# A helical minibinder against SsrA-binding protein

Target, SsrA-binding protein from Burkholderia orbicola: MSIIDNRKAHFDYHIEERYEAGLVLEGWEVKALRAGRGQIKEGYVVVKNAEIFLIGTHISPLPEASTHIKPDPVRTRKLLLHREEIKKLIGKVEQRGYTLVPLNFHYKGGRVKCDIALAKGKKLHDKRETEKKRDWEREKARIMRAGT

Starting design, a 78-residue minibinder: QSYEEKVEEVMEALYKLAKKVNRRHARSLYRLMREEYEEIRREHKDDGDDARRKFRSMLNRFANNAFNMIEYIRRQRQ

Structure prediction before any mutation:
């Protein structure tokens, strides 16, 4: 059962592969998502070593959340995939043009899951935006050379 | 300047670049990158060549993370 969909991601990216990840949530977050208080559109998937994380997702606590909890609506949240899936993803996201984007939150077996996608950005038709991307690639190269 | 100091300079440069687009996302990304940096330092203190390989891999991956994240956020705002 769908909780929330990242519609913009489907417009901006070609989806090559989808993975259903577990999402490590605190009790207040589960309750908040059931009440429809989540947002996924600014969420981004980051690879760190042999783990993957969802950053920038906003989950608003319910008013009755415990006073012993200091909820952080935008905390970094761990995504759960099998180790072999993570290893494969790491290799693929190092290839030029690939990225990981979150697609949705949904229920499966009473638990919250997050589909993530190995994706490529669709072509930019705006000459200005194409030039911006080329400038970013040059800046990345400059920064990385400074570290060697 | 030590190799670790050079690595930290690159980390800071990536952070500053991401921060221009979104401060909150940049902080989250930098925290994850810093955690991996400290793990490498602890686990490989006695093997400089291995540490350098791990740092280079980390920097490449987080550079890609930062630049892809920047692109993603900009598309969201259009």
């Amino acid at each position: 059962m769908s909780i929330i969909d990242n519609r913009k991601a489907h417009f901006d990216y070609h989806i090559e592969e989808r993975y259903e990840a577990g999402l490590v949530l605190e009790g207040w977050e589960v309750k908040a998502l059931r009440a429809g208080r989540g947002q996924i559109k600014e969420g981004y998937v980051v690879v760190k070593n042999a783990e993957i994380f969802l950053i920038g997702t906003h989950i608003s606590p319910l008013p009755e959340a415990s006073t012993h909890i200091k909820p952080d609506p935008v905390r970094t949240r761990k995504l759960l995939l099998h180790r072999e899936e993570i290893k494969k993803l790491i290799g693929k996201v190092e290839q030029r043009g690939y990225t990981l984007v979150p697609l949705n939150f949904h229920y499966k077996g009473g638990r919250v899951k997050c589909d993530i996608a190995l994706a490529k950005g669709k072509k930019l038709h705006d000459k200005r935006e194409t030039e911006k991307k080329r400038d970013w690639e040059r800046e990345k190269a400059r920064i990385m050379r400074a570290g060697t | 300047q030590s190799y670790e100091e050079k690595v930290e300079e690159v980390m800071e440069a990536l952070y500053k670049l991401a921060k221009k687009v979104n401060r909150r996302h940049a902080r989250s990304l930098y925290r994850l990158m810093r955690e991996e940096y400290e793990e490498i330092r602890r686990e490989h203190k006695d093997d400089g060549d291995d540490a350098r390989r791990k740092f280079r891999s980390m920097l490449n991956r987080f550079a890609n993370n930062a630049f892809n994240m920047i692109e993603y956020i900009r598309r969201q705002r259009q």

The site spanned the target's strands around Y44–K48, neighboring loops, and a helix bearing W136, K140 and I143. Binder helix 1 lay against that helix, helix 2 against the strands, and helix 3 touched both. All structures and effects on binding were computed, and none was measured.

## 1. L32->H/E39->Q

This mutant was strongly disfavored by the calculation. In binder helix 2, L32 had packed against target V46, K48, F53 and T76, while E39 formed a salt bridge with K48. Afterward the binder could not be placed reliably. A polar ring on a largely nonpolar patch and the lost charge were both plausible causes.

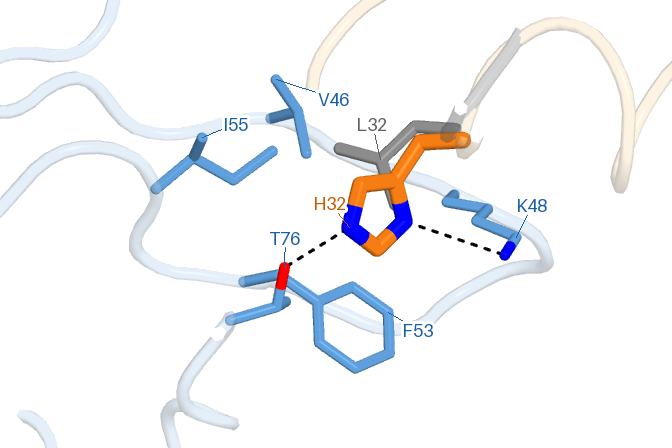
L32->H beside target V46, K48 and F53, with the old side chain gray, the new one orange and target residues blue. The close-ups each come from a single predicted structure, whose polar contacts are dashed; only those that persist from model to model count as bonds in the text.

## 2. E71->Q/R75->Q

Predicted binding was reduced. In helix 3, R75 had rested on target D12, Y13 and G121 and hydrogen-bonded to the D12 and K122 backbone. The shorter Q75 gave these up, though it bonded to Y13, and Q71 gained a hydrogen bond to target H125. Losing arginine's reach may have outweighed the gains.

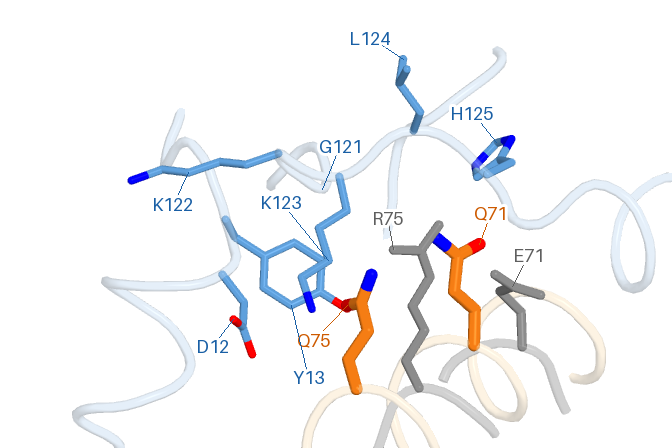
E71->Q/R75->Q near target D12, Y13, K122 and H125.

## 3. N64->M

Predicted binding was essentially unchanged. Helix 3 lost the hydrogen bond from N64 to target K140, and methionine only grazed target V93 and E94. That bond appeared dispensable.

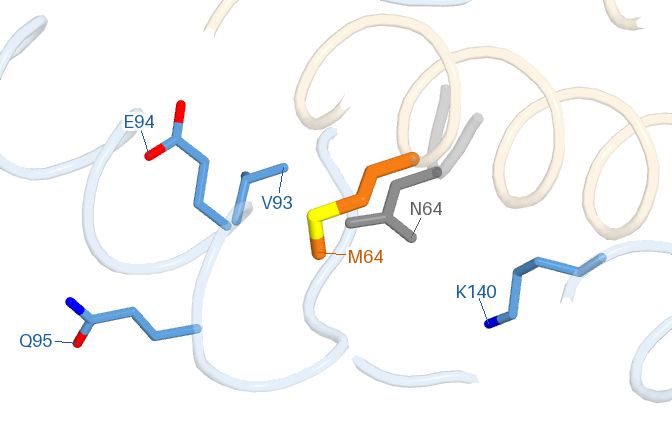
N64->M near target V93, E94 and K140.

## 4. E36->F/F67->I

The pair was predicted to diminish binding sharply. In helix 2, E36 had touched target K48 and hydrogen-bonded to the N49 backbone; in helix 3, F67 had lain against target W136 and K140. No reliable complex emerged, so the cost of losing a polar anchor could not be separated from that of losing an aromatic ring.

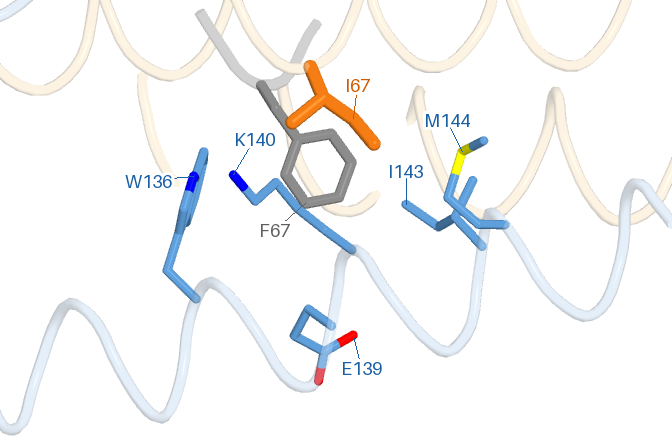
F67->I near target W136, K140 and I143.

## 5. L17->F/Q76->A

These changes were expected to enhance affinity. In helix 1, L17 had contacted target W136 and E139; the broader phenylalanine also reached K140 and I143. Near the end of helix 3, A76 lost contact with target K8 but still touched K41 and bonded to it through the backbone. Fuller coverage of the target helix may have helped, although neither change was tested alone. Both were carried forward.

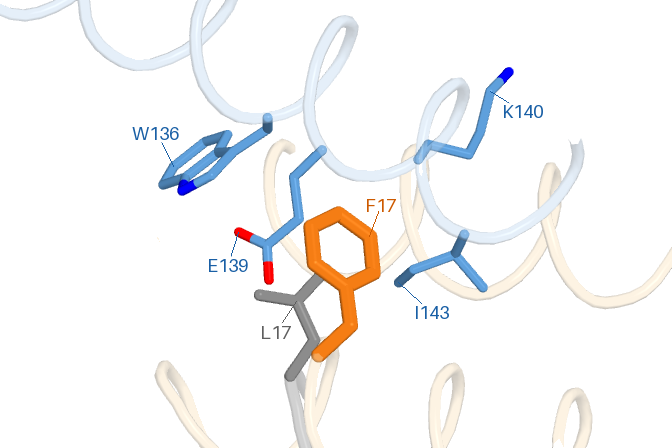
L17->F against target W136, E139, K140 and I143.

## 6. L32->I

Predicted binding stayed level with the best design so far. Isoleucine kept the packing on target V46, K48 and F53, losing T76. The patch seemed to accept either aliphatic shape, but leucine was retained.

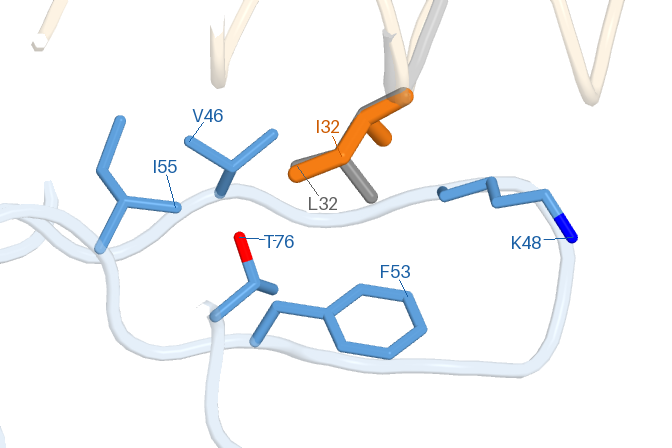
L32->I beside target V46, K48, F53 and T76.

## 7. E36->H/F67->R

The calculation heavily disfavored this mutant. H36 still touched target K48 and N49 but lost the hydrogen bond to the N49 backbone. F67 had covered target K133, W136, E137 and K140, whereas arginine packed only on W136 and brought positive charge close to K140. Repulsion, thinner packing and the missing bond could each have contributed.

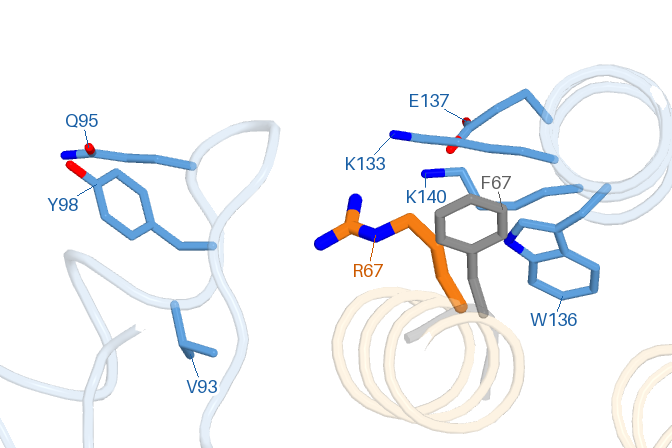
F67->R near target K133, W136, E137 and K140.

## 8. E36->D

The calculation was indifferent to this shorter acid. D36 gave up target N49 and formed a salt bridge with K48, while binder E39 lost its own bridge to that lysine. One pairing apparently replaced another, and the N49 backbone bond did not seem essential.

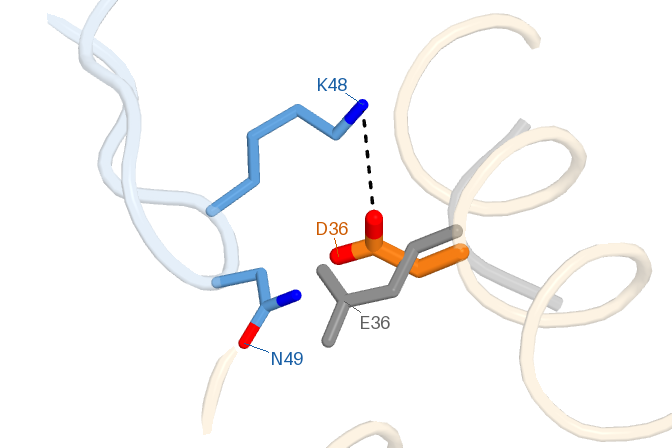
E36->D beside target K48 and N49.

## 9. Y72->H

Predicted binding held steady. In helix 3, Y72 had sat among target Y13, E42, G43, Y44 and V101, hydrogen-bonding to N6 and the K41 and G43 backbone. Histidine kept most of the packing and the backbone bonds, and bonded to Y13 in place of N6. A smaller polar ring seemed sufficient.

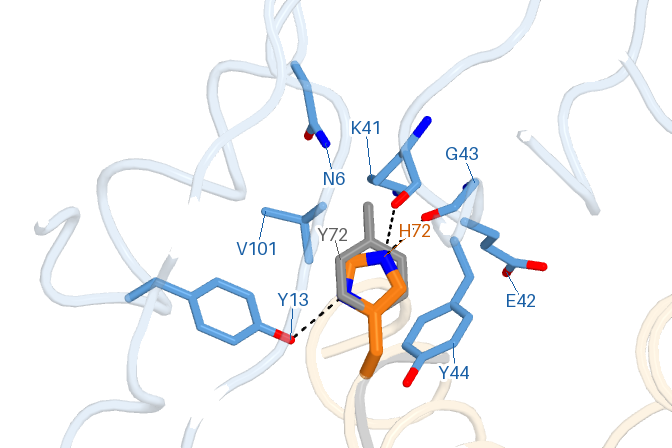
Y72->H among target N6, Y13, K41, G43 and Y44.

## 10. Y72->R

Arginine at the same position was expected to reduce affinity greatly. It retained target Y13, Y44 and the G43 backbone bond, but lost the E42 and V101 packing and the bonds to N6 and K41. A flexible, charged chain probably fitted this pocket less well than a ring.

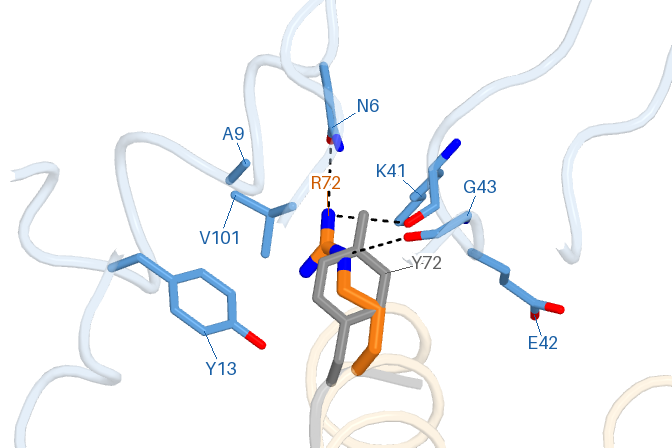
Y72->R among target N6, Y13, K41, G43 and V101.

## 11. L59->A/R77->A

This mutant was disfavored by the calculation. Both changes lay in helix 3. Position 59 only brushed target M144 before and after, whereas alanine at 77 removed a salt bridge with target E42. That loss was the more visible explanation, though L59 might have supported the binder's own fold.

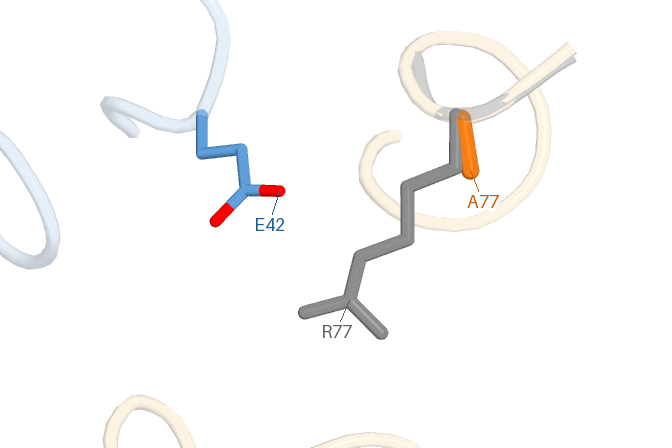
R77->A near target E42.

## 12. A63->I

Predicted binding barely moved. The larger helix 3 side chain added target I143 to its contacts with K140 and M144, but binder A13 and L14 lost their hold on I143. The added bulk seemed merely to redistribute the packing.

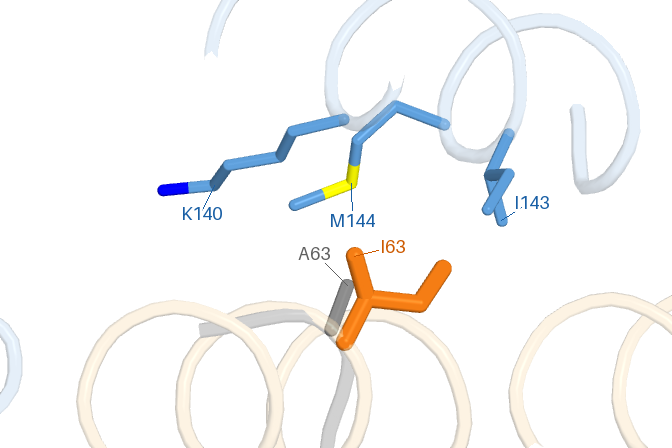
A63->I against target K140, I143 and M144.

## 13. H25->D

Predicted binding fell steeply. In helix 2, H25 had hydrogen-bonded to the target E42 backbone and packed on G56; aspartate only skimmed I55 and G56. It could not ordinarily donate a hydrogen bond, and its charge may have been unwelcome near E42. Farther away, binder F17 also lost much of its packing.

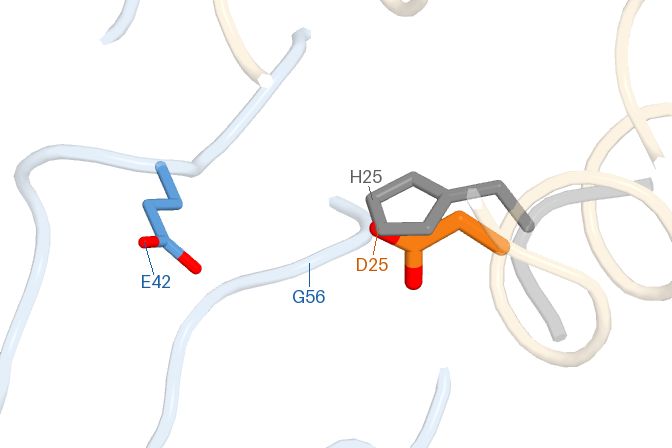
H25->D near target E42 and G56.

## 14. N65->Q

This change was predicted to boost binding. In helix 3, glutamine preserved asparagine's hydrogen bond to the target V47 backbone and added packing on V46 and V47. The extra methylene probably let one side chain both bond to the strand and cover its valines. Binder R61 also gained a salt bridge with target E94. The mutant became the best design so far.

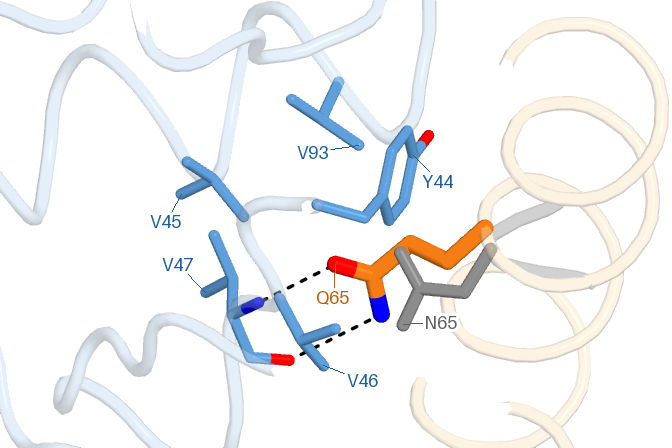
N65->Q along target Y44, V46 and V47.

## 15. L14->I

Predicted binding was about the same. Leucine in helix 1 had packed on target I143, which isoleucine scarcely reached. This contact apparently mattered little, and the change was not kept.

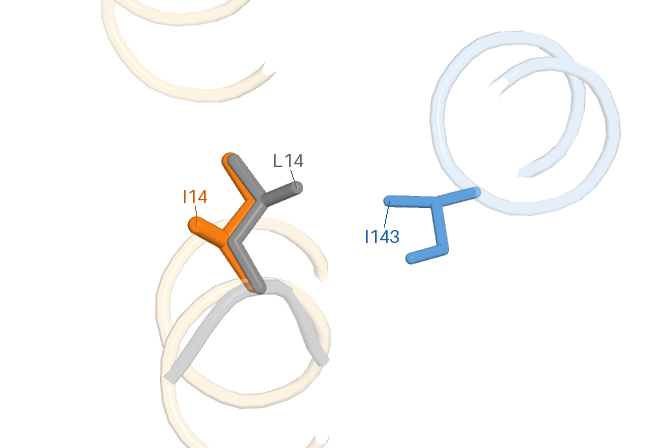
L14->I near target I143.

## 16. Y72->I

The change was expected to reduce affinity. Isoleucine still packed on target E42, Y44 and V101, but lost Y13 and all of tyrosine's hydrogen bonds. Together with the histidine and arginine mutants, this suggested that the pocket preferred a ring able to hydrogen-bond.

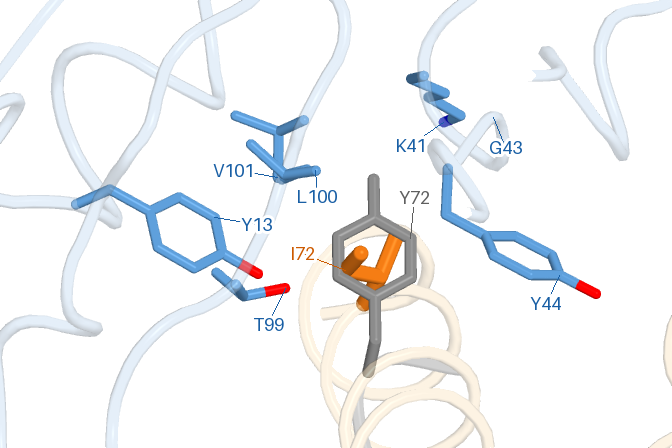
Y72->I among target Y13, K41, G43, Y44 and V101.

## 17. L14->P/M69->A

Predicted binding declined. P14 lost target I143 and only grazed W136, while A69 in helix 3 still touched target Y44, as methionine had. Since L14->I had loosened the I143 contact without a predicted cost, proline's distortion of helix 1 or alanine's smaller bulk seemed likelier causes.

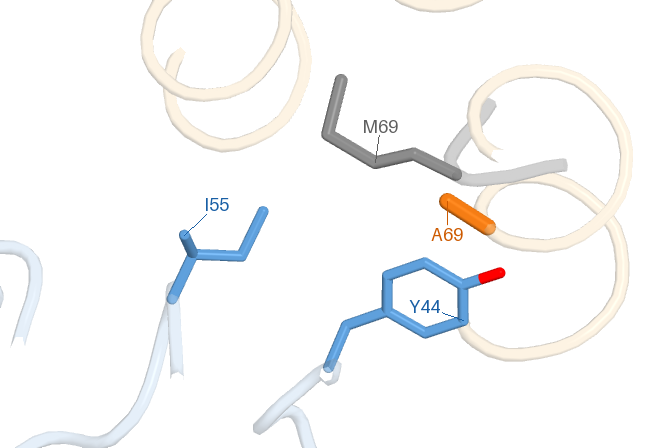
M69->A near target Y44 and I55.

## The final design and what the target wants

The best design overall was mutant 14, which carried L17->F/N65->Q/Q76->A. Its predicted binding exceeded that of the start, and its interface was modelled with confidence.

Final sequence: QSYEEKVEEVMEALYKFAKKVNRRHARSLYRLMREEYEEIRREHKDDGDDARRKFRSMLNRFANQAFNMIEYIRRARQ

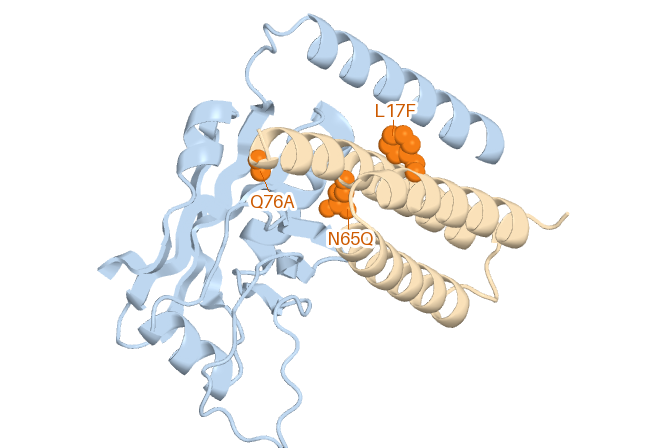
The final complex, with the target pale blue, the binder pale orange and the side chains that differ from the start as orange spheres.

The clearest preferences came from single changes. The predictions favored a hydrogen-bonding ring, tyrosine or histidine, at binder position 72 beside target Y13 and Y44; glutamine at 65 along target V46 and V47; and histidine over aspartate at 25, facing the target E42 backbone. Leucine or isoleucine served at 32 on the V46/F53 patch, and either acid at 36 near target K48.

Paired changes gave less certain support for phenylalanines at binder positions 17 and 67 against the target's W136 helix, glutamate at 39 near K48, and arginines at 75 and 77 near target D12 and E42, respectively. Extra nonpolar bulk at 63 or 64 brought no predicted gain. The calculations argued against arginine or isoleucine at 72 and aspartate at 25 and, more tentatively, against histidine at 32, positive charge at 67 and proline within helix 1.